Redesigning a minibinder for a Devosia plasmid stabilization protein

The target, a plasmid stabilization protein from an unclassified Devosia: MRLLWTDAALADLRRFYAFLAPVNRNAAKRSVAAIRAAVGKAIERPRIGERVEDVRGREVRKLYVDQFELRYEVTPDCIRVLRVWHMREER

The starting minibinder, 94 residues long: MSELTKVQLLQLDFLFVKDFLLDDGGDVDEEEAEEAAEEFVSEAREAGFDKLADMIEKAYETFMRGNKGPIIKKQLDKIAKELNKLAREAEKNQ

Here is the predicted structure of the unmutated complex.
Amino acid sequence: MRLLWTDAALADLRRFYAFLAPVNRNAAKRSVAAIRAAVGKAIERPRIGERVEDVRGREVRKLYVDQFELRYEVTPDCIRVLRVWHMREER
Amino acid sequence: MSELTKVQLLQLDFLFVKDFLLDDGGDVDEEEAEEAAEEFVSEAREAGFDKLADMIEKAYETFMRGNKGPIIKKQLDKIAKELNKLAREAEKNQ
């Protein structure tokens, strides 16, 4: 099972890090580590997250990690991280 | 773990390594910067990306000399480009 990060997901992480790091760089680092660990779990168990409805023909799942909602797509050969949102963000 | 996955995890780790080494605020904890750089280098070498590891080590040396601004920024930009190149290469081999 391959792992891919979309440009949007990487941009989400950059935005989050830019927000938190001036306040607490260690908390920002720990949050990134937690997201990384959750992605590792999704690689081993692709369907650990709750399925997101109304995504035409795509298996999209969401997984909560600390203060984050991780959204990823499951295909036969990869896990593709679509978005990473902080829980207090507007969608 | 696939090579693409290793590169993408390094891209993720580079977010905070870049922030520590750039040190825009001048308030970076040197011990934490050293730890972040050493962890990145170790992972990069373990994955076989010695060029990437060497580039981070040079950026860390620049950071330790207190030389901030254009030099370290250019080094970090080159590292980001190398990571993108490695990701493209790894994707072709998937």
């Amino acid at each position: 099972m391959r792992l891919l990060w979309t440009d949007a997901a990487l941009a989400d992480l950059r935005r989050f890090y830019a927000f938190l790091a001036p306040v607490n760089r260690n908390a920002a680092k720990r949050s990134v580590a937690a997201i990384r660990a959750a992605v590792g779990k999704a690689i081993e168990r692709p369907r650990i997250g709750e399925r997101v409805e109304d995504v035409r023909g795509r298996e999209v799942r969401k997984l909560y990690v600390d203060q984050f909602e991780l959204r990823y797509e499951v295909t036969p050969d990869c896990i593709r991280v679509l978005r990473v949102w902080h829980m207090r963000e507007e969608r | 773990m696939s090579e693409l996955t290793k590169v993408q995890l390094l891209q993720l780790d580079f977010l905070f390594v870049k922030d520590f080494l750039l040190d825009d605020g001048g308030d970076v904890d040197e011990e934490e910067a050293e730890e972040a750089a050493e962890e990145f280098v170790s992972e990069a070498r373990e994955a076989g990306f010695d060029k990437l590891a060497d580039m981070i080590e040079k950026a860390y040396e620049t950071f330790m000399r207190g030389n901030k601004g254009p030099i370290i920024k250019k080094q970090l930009d080159k590292i980001a480009k190398e990571l993108n190149k490695l990701a493209r290469e790894a994707e072709k081999n998937q």

The site combines a target strand, carrying Leu3, Leu4 and Trp5, with a helical surface where Tyr17 sits among the positively charged Arg14, Arg25, Lys29 and Arg36. The binder lays its first helix across both.

All structures and binding outcomes here are computed predictions, with no affinity measurements behind them. Each mutant is compared with the parent, meaning the best design so far.

Q: What does Leu4Glu do, near the start of the binder's first helix?

A: The mutant is predicted to bind more weakly. The binder's Leu4 rests against the target's Leu4, and with glutamate the complex cannot be modelled reliably. A charge probably suits this greasy contact poorly.

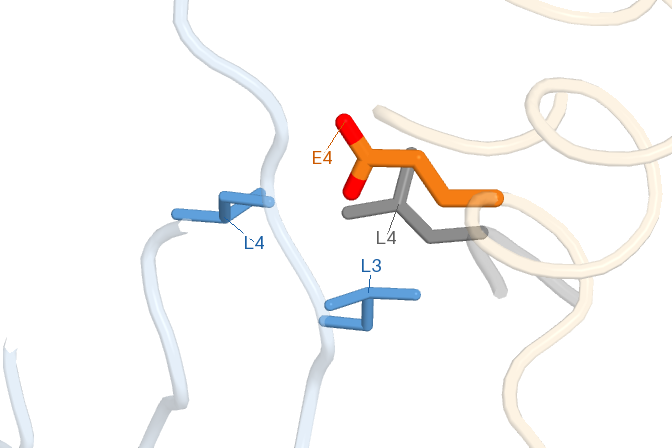
Leu4Glu beside target Leu3 and Leu4, with the old side chain gray, the new one orange and target residues blue. Throughout, dashed lines are the polar contacts of just the one model drawn; a bond that most other predictions lack is treated as absent in the text.

Q: How does Glu32Tyr fare in the second helix?

A: Weaker binding is predicted. Binder Glu32 only grazes target Asn26, and the mutant has no dependable placement, so the contacts leave the loss unexplained.

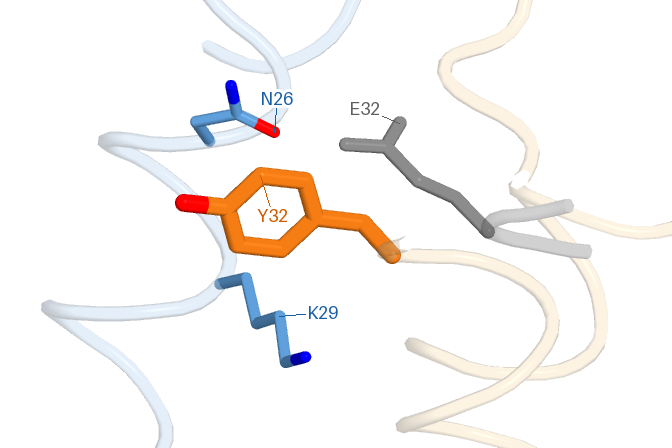
Glu32Tyr near target Asn26 and Lys29.

Q: What about Glu32Ala + Glu35Arg, both in that helix?

A: This pair is also predicted to bind more weakly. Binder Glu35 has no lasting target contact, and the mutant's position is uncertain. Removing two acids and adding a base may be unfavorable near a positive surface, though neither replacement can be blamed alone.

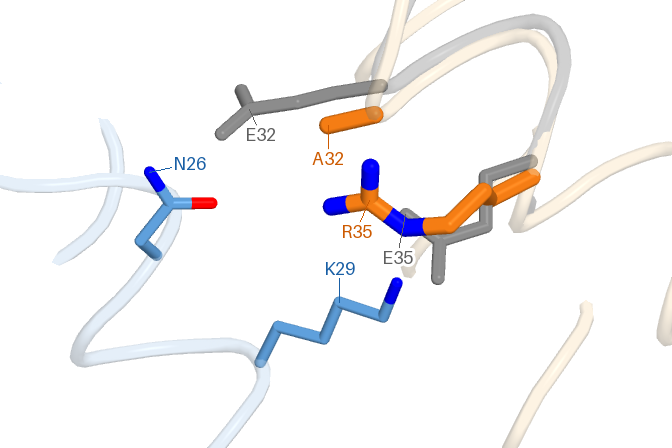
Glu32Ala + Glu35Arg laid onto the parent's pose, with target Asn26 and Lys29.

Q: What happens with Phe16Met, in the first helix?

A: Predicted binding is about the same, and the parent stays. Phenylalanine touches target Tyr17, Lys29 and Val32, while methionine keeps Tyr17 and Lys29. The ring and its reach to Val32 appear dispensable.

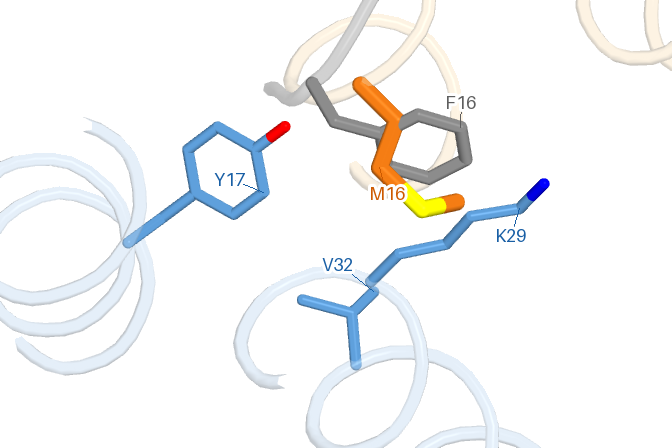
Phe16Met among target Tyr17, Lys29 and Val32.

Q: And Asp19Ala + Gln94Leu, in the first helix and at the chain's end?

A: The mutant is expected to bind more weakly. Binder Asp19 lies against target Tyr17, hydrogen-bonds to it and forms a salt bridge with Arg25, whereas binder Gln94 just brushes target Arg2. No convincing complex emerges. Losing the aspartate's polar bonds is the likelier cause, but the pair does not isolate it.

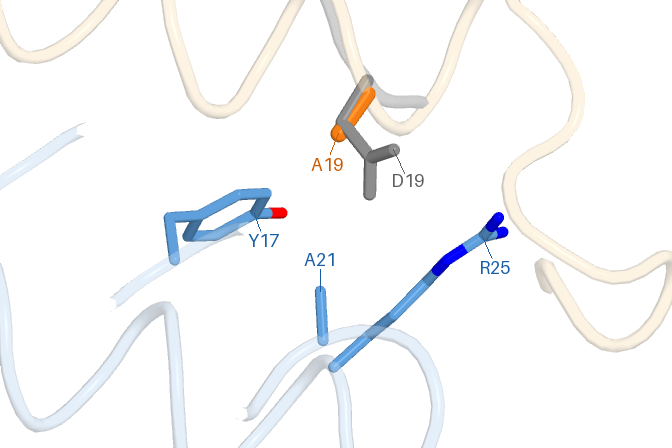
Asp19Ala laid onto the parent's pose, with target Tyr17, Ala21 and Arg25.

Q: What comes of Phe16Ala + Glu91Arg?

A: This mutant is predicted to bind more tightly and becomes the parent. Despite its size, binder Ala16 still touches target Tyr17 and Lys29. In the binder's fourth helix, Glu91 has no steady partner, but Arg91 forms a salt bridge with target Asp7. The new charge pair, the smaller side chain or both could be responsible.

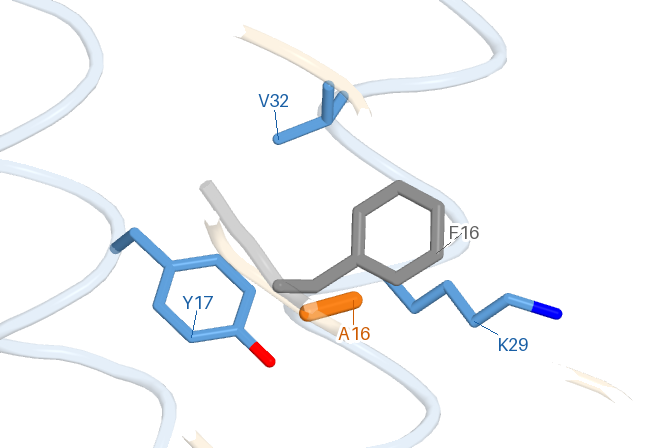
Phe16Ala with target Tyr17, Lys29 and Val32.

Q: How does Phe20Glu, in the first helix, compare?

A: It is predicted to bind more weakly. Binder Phe20 leans on target Arg25, and glutamate instead makes salt bridges with Arg25 and Lys29. Binder Glu32 also pairs with Lys29 but loses a hydrogen bond to target Asn26, and binder Asp27 loses its bridge to Arg25. The new charge pairs apparently do not repay what they displace.

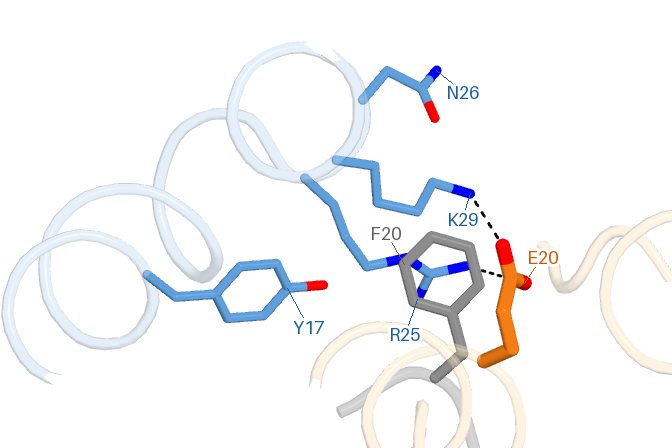
Phe20Glu with target Tyr17, Arg25, Asn26 and Lys29.

Q: What does Glu43Asp, a shorter acid in the second helix, do?

A: Tighter binding is predicted, and the replacement is carried forward. Binder Glu43 forms a salt bridge with target Arg36, while aspartate makes no persistent target contact. The contacts do not explain the gain.

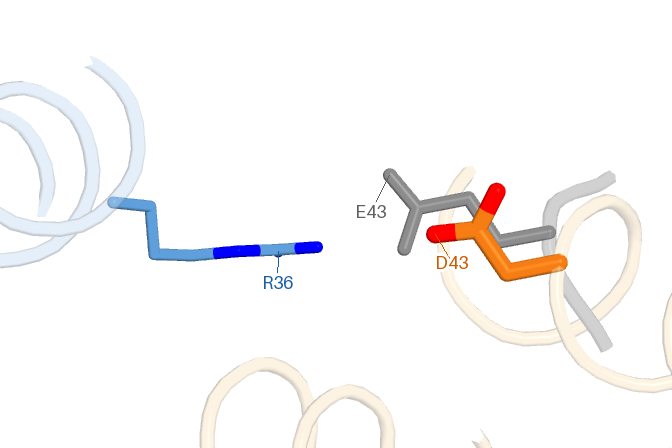
Glu43Asp near target Arg36.

Q: How does Phe20Glu behave on this new parent?

A: Again the mutant is predicted to bind more weakly. Binder Glu20 and Glu32 both pair with target Lys29, but target Arg25 loses the phenyl ring and its bridge to binder Asp27. The ring may help hold that arginine where the loop's aspartate can reach it.

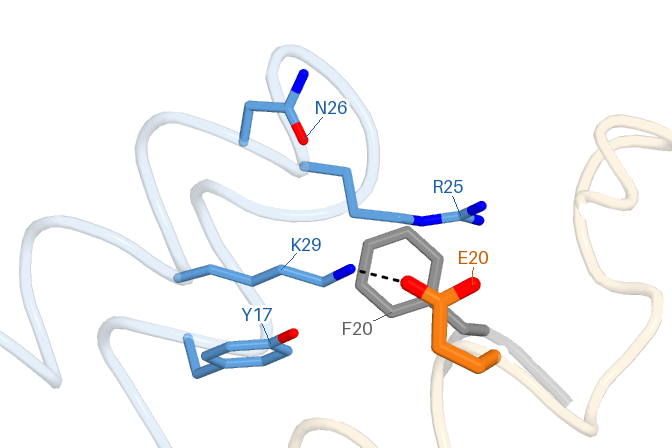
Phe20Glu beside target Tyr17, Arg25, Asn26 and Lys29.

Q: What about Ala80Gln, in the fourth helix?

A: Predicted binding is essentially unchanged, and the replacement is not kept. Neither side chain has a steady contact with the target, which fits a neutral result.

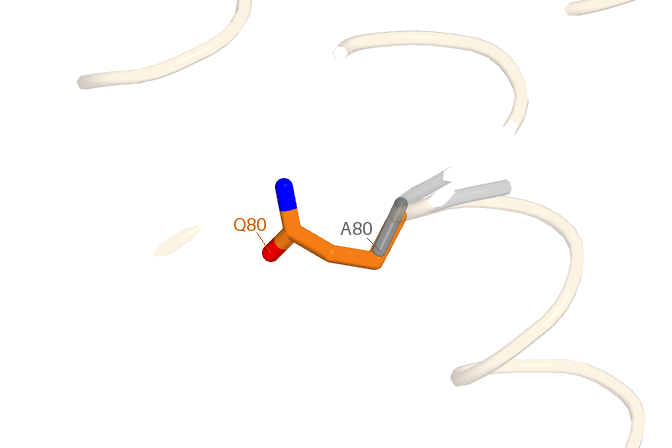
Ala80Gln, with no target residue close enough to draw.

Q: What follows from Asp19Glu, a longer acid in the first helix?

A: The mutant is predicted to bind far more weakly. In the parent, Asp19 nestles against target Tyr17 and Arg25, with a hydrogen bond to one and a salt bridge to the other. Glutamate yields no trustworthy arrangement. Since the charge is the same, side-chain length probably matters.

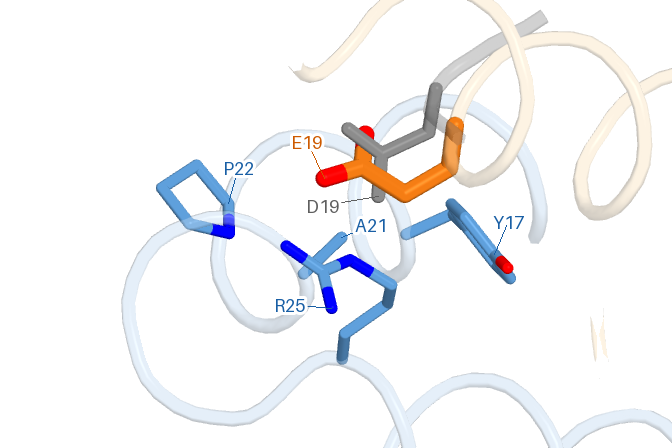
Asp19Glu with target Tyr17, Ala21, Pro22 and Arg25.

Q: How does Ala36Glu + Thr62Ser fare, in the second and third helices?

A: Much weaker binding is predicted. Binder Ala36 sits at the fringe of target Lys29, and binder Thr62 has no regular target contact. The mutant cannot be placed with confidence, so the contacts reveal neither the cause nor which replacement is responsible.

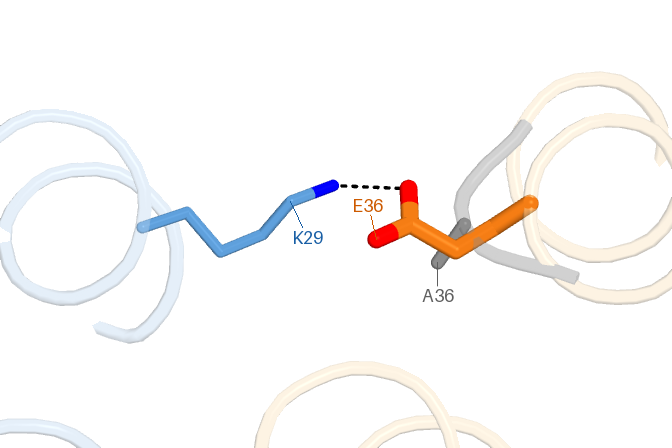
Ala36Glu near target Lys29.

Q: What happens with Phe20Glu + Asp77Ala?

A: This combination is predicted to bind far more weakly. It removes the ring that meets target Arg25, along with a fourth-helix acid that has no stable target partner, and the binding mode becomes uncertain. Phe20Glu probably contributes, given its earlier results, but contacts do not account for the larger drop.

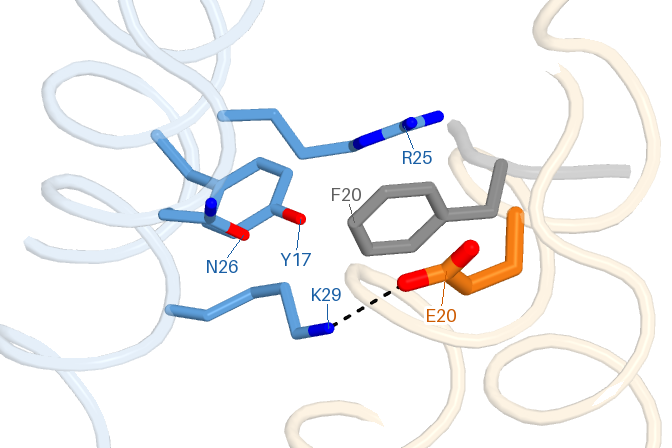
Phe20Glu among target Tyr17, Arg25, Asn26 and Lys29.

Q: What does Leu9Asn do in the first helix?

A: The mutant is predicted to bind more tightly and takes over as parent. Both side chains lie against target Arg36. A polar amide may be a better neighbor for that charged group, although the unchanged contact cannot establish this.

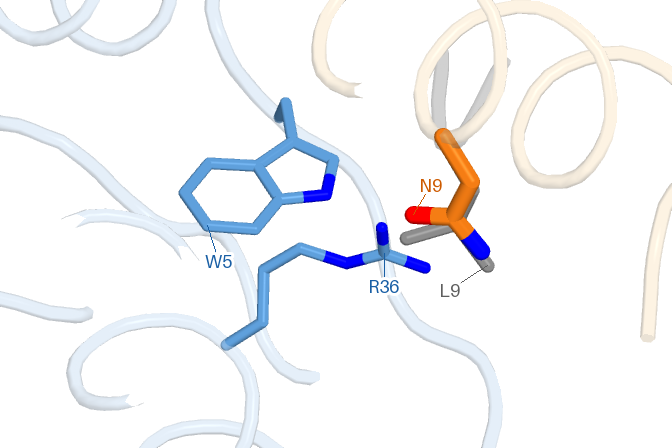
Leu9Asn with target Trp5 and Arg36.

Q: And Leu15Ile, further along the same helix?

A: It is predicted to bind far more tightly, and it is kept. Leucine touches target Arg14 and Tyr17, and isoleucine adds target Leu13. Nearby, binder Asn9 trades its packing against target Arg36 for a backbone hydrogen bond, while binder Thr5 and Leu12 stop packing against target Leu3 and Leu13, respectively. Isoleucine branches closer to the backbone, which may seat the helix better.

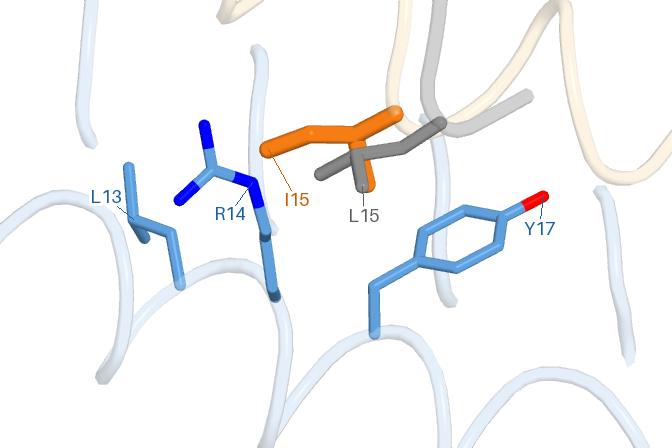
Leu15Ile with target Leu13, Arg14 and Tyr17.

Q: What comes of Ile15Leu + Ala80Gln?

A: The prediction is weaker binding, so isoleucine stays. Binder Leu15 loses target Leu13, and binder Gln80 finds no steady partner. Binder Asn9 reverts from hydrogen bonding to packing against target Arg36, while binder Thr5 and Gln8 gain packing with target Leu3 and Leu10, respectively. Because Ala80Gln alone is neutral on an earlier parent, position 15 is the likely cause.

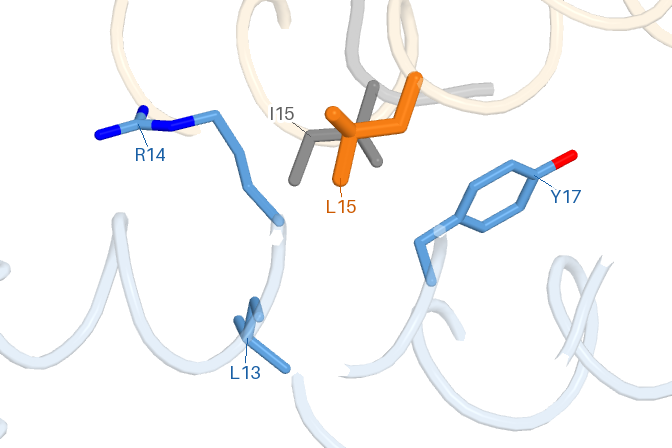
Ile15Leu with target Leu13, Arg14 and Tyr17.

Q: How does Asp19Glu fare with the binder's Asn9 and Ile15 in place?

A: The mutant is predicted to bind far more weakly. Glutamate keeps the salt bridge to target Arg25 and touches Tyr17, Ala21 and Arg25, but the hydrogen bond to Tyr17 is gone. Binder Asp23 gains a bridge to Arg25, yet binder Ala16 and Glu39 let go of target Lys29, and binder Asn9 loses its backbone bond to target Arg36. The extra methylene seems to disturb the fit along the helix.

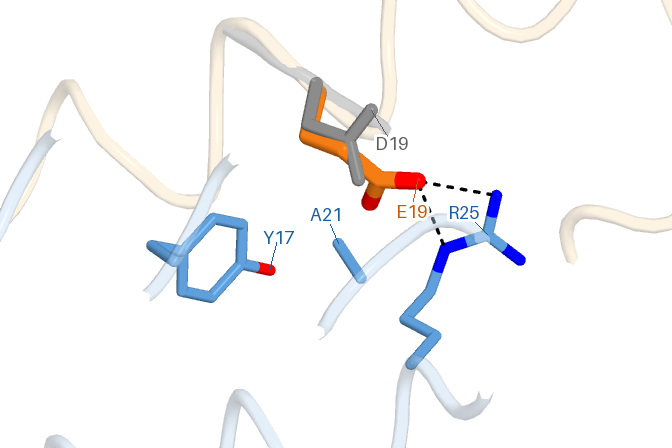
Asp19Glu with target Tyr17, Ala21 and Arg25.

The best design overall carries Leu9Asn + Leu15Ile + Phe16Ala + Glu43Asp + Glu91Arg. It is predicted to bind far more tightly than the start, with a confidently modelled interface.

Its sequence: MSELTKVQNLQLDFIAVKDFLLDDGGDVDEEEAEEAAEEFVSDAREAGFDKLADMIEKAYETFMRGNKGPIIKKQLDKIAKELNKLAREARKNQ

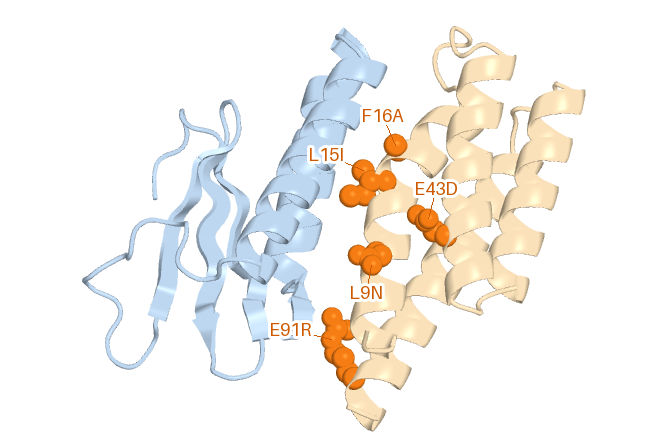
The final complex, with the target pale blue, the binder pale orange and side chains that differ from the start as orange spheres.

The predictions favor a binder whose first helix carries most of the interface. At the strand, binder Leu4 supplies a hydrophobic partner for target Leu4, while binder Thr5 and Gln8 hydrogen-bond to the backbone of target Leu3 and Trp5. Binder Leu12 fits against target Trp5, Leu10 and Arg36. The clearest preferences are isoleucine at 15, against target Leu13, Arg14 and Tyr17; aspartate at 19, bonding to target Tyr17 and Arg25; and phenylalanine over glutamate at 20, against Arg25. Position 16 can be small, asparagine is favored over leucine at 9, and aspartate over glutamate at 43.

Around this core, the binder's Asp13, Asp27 and Glu39 pair with target Arg36, Arg25 and Lys29, respectively, and its Arg91 pairs with target Asp7. Yet the site's positive charge does not make every acid welcome. The predictions argue against glutamate at binder positions 4, 19 and 20 and against tyrosine at 32, and suggest that shape and reach count for more here than extra salt bridges.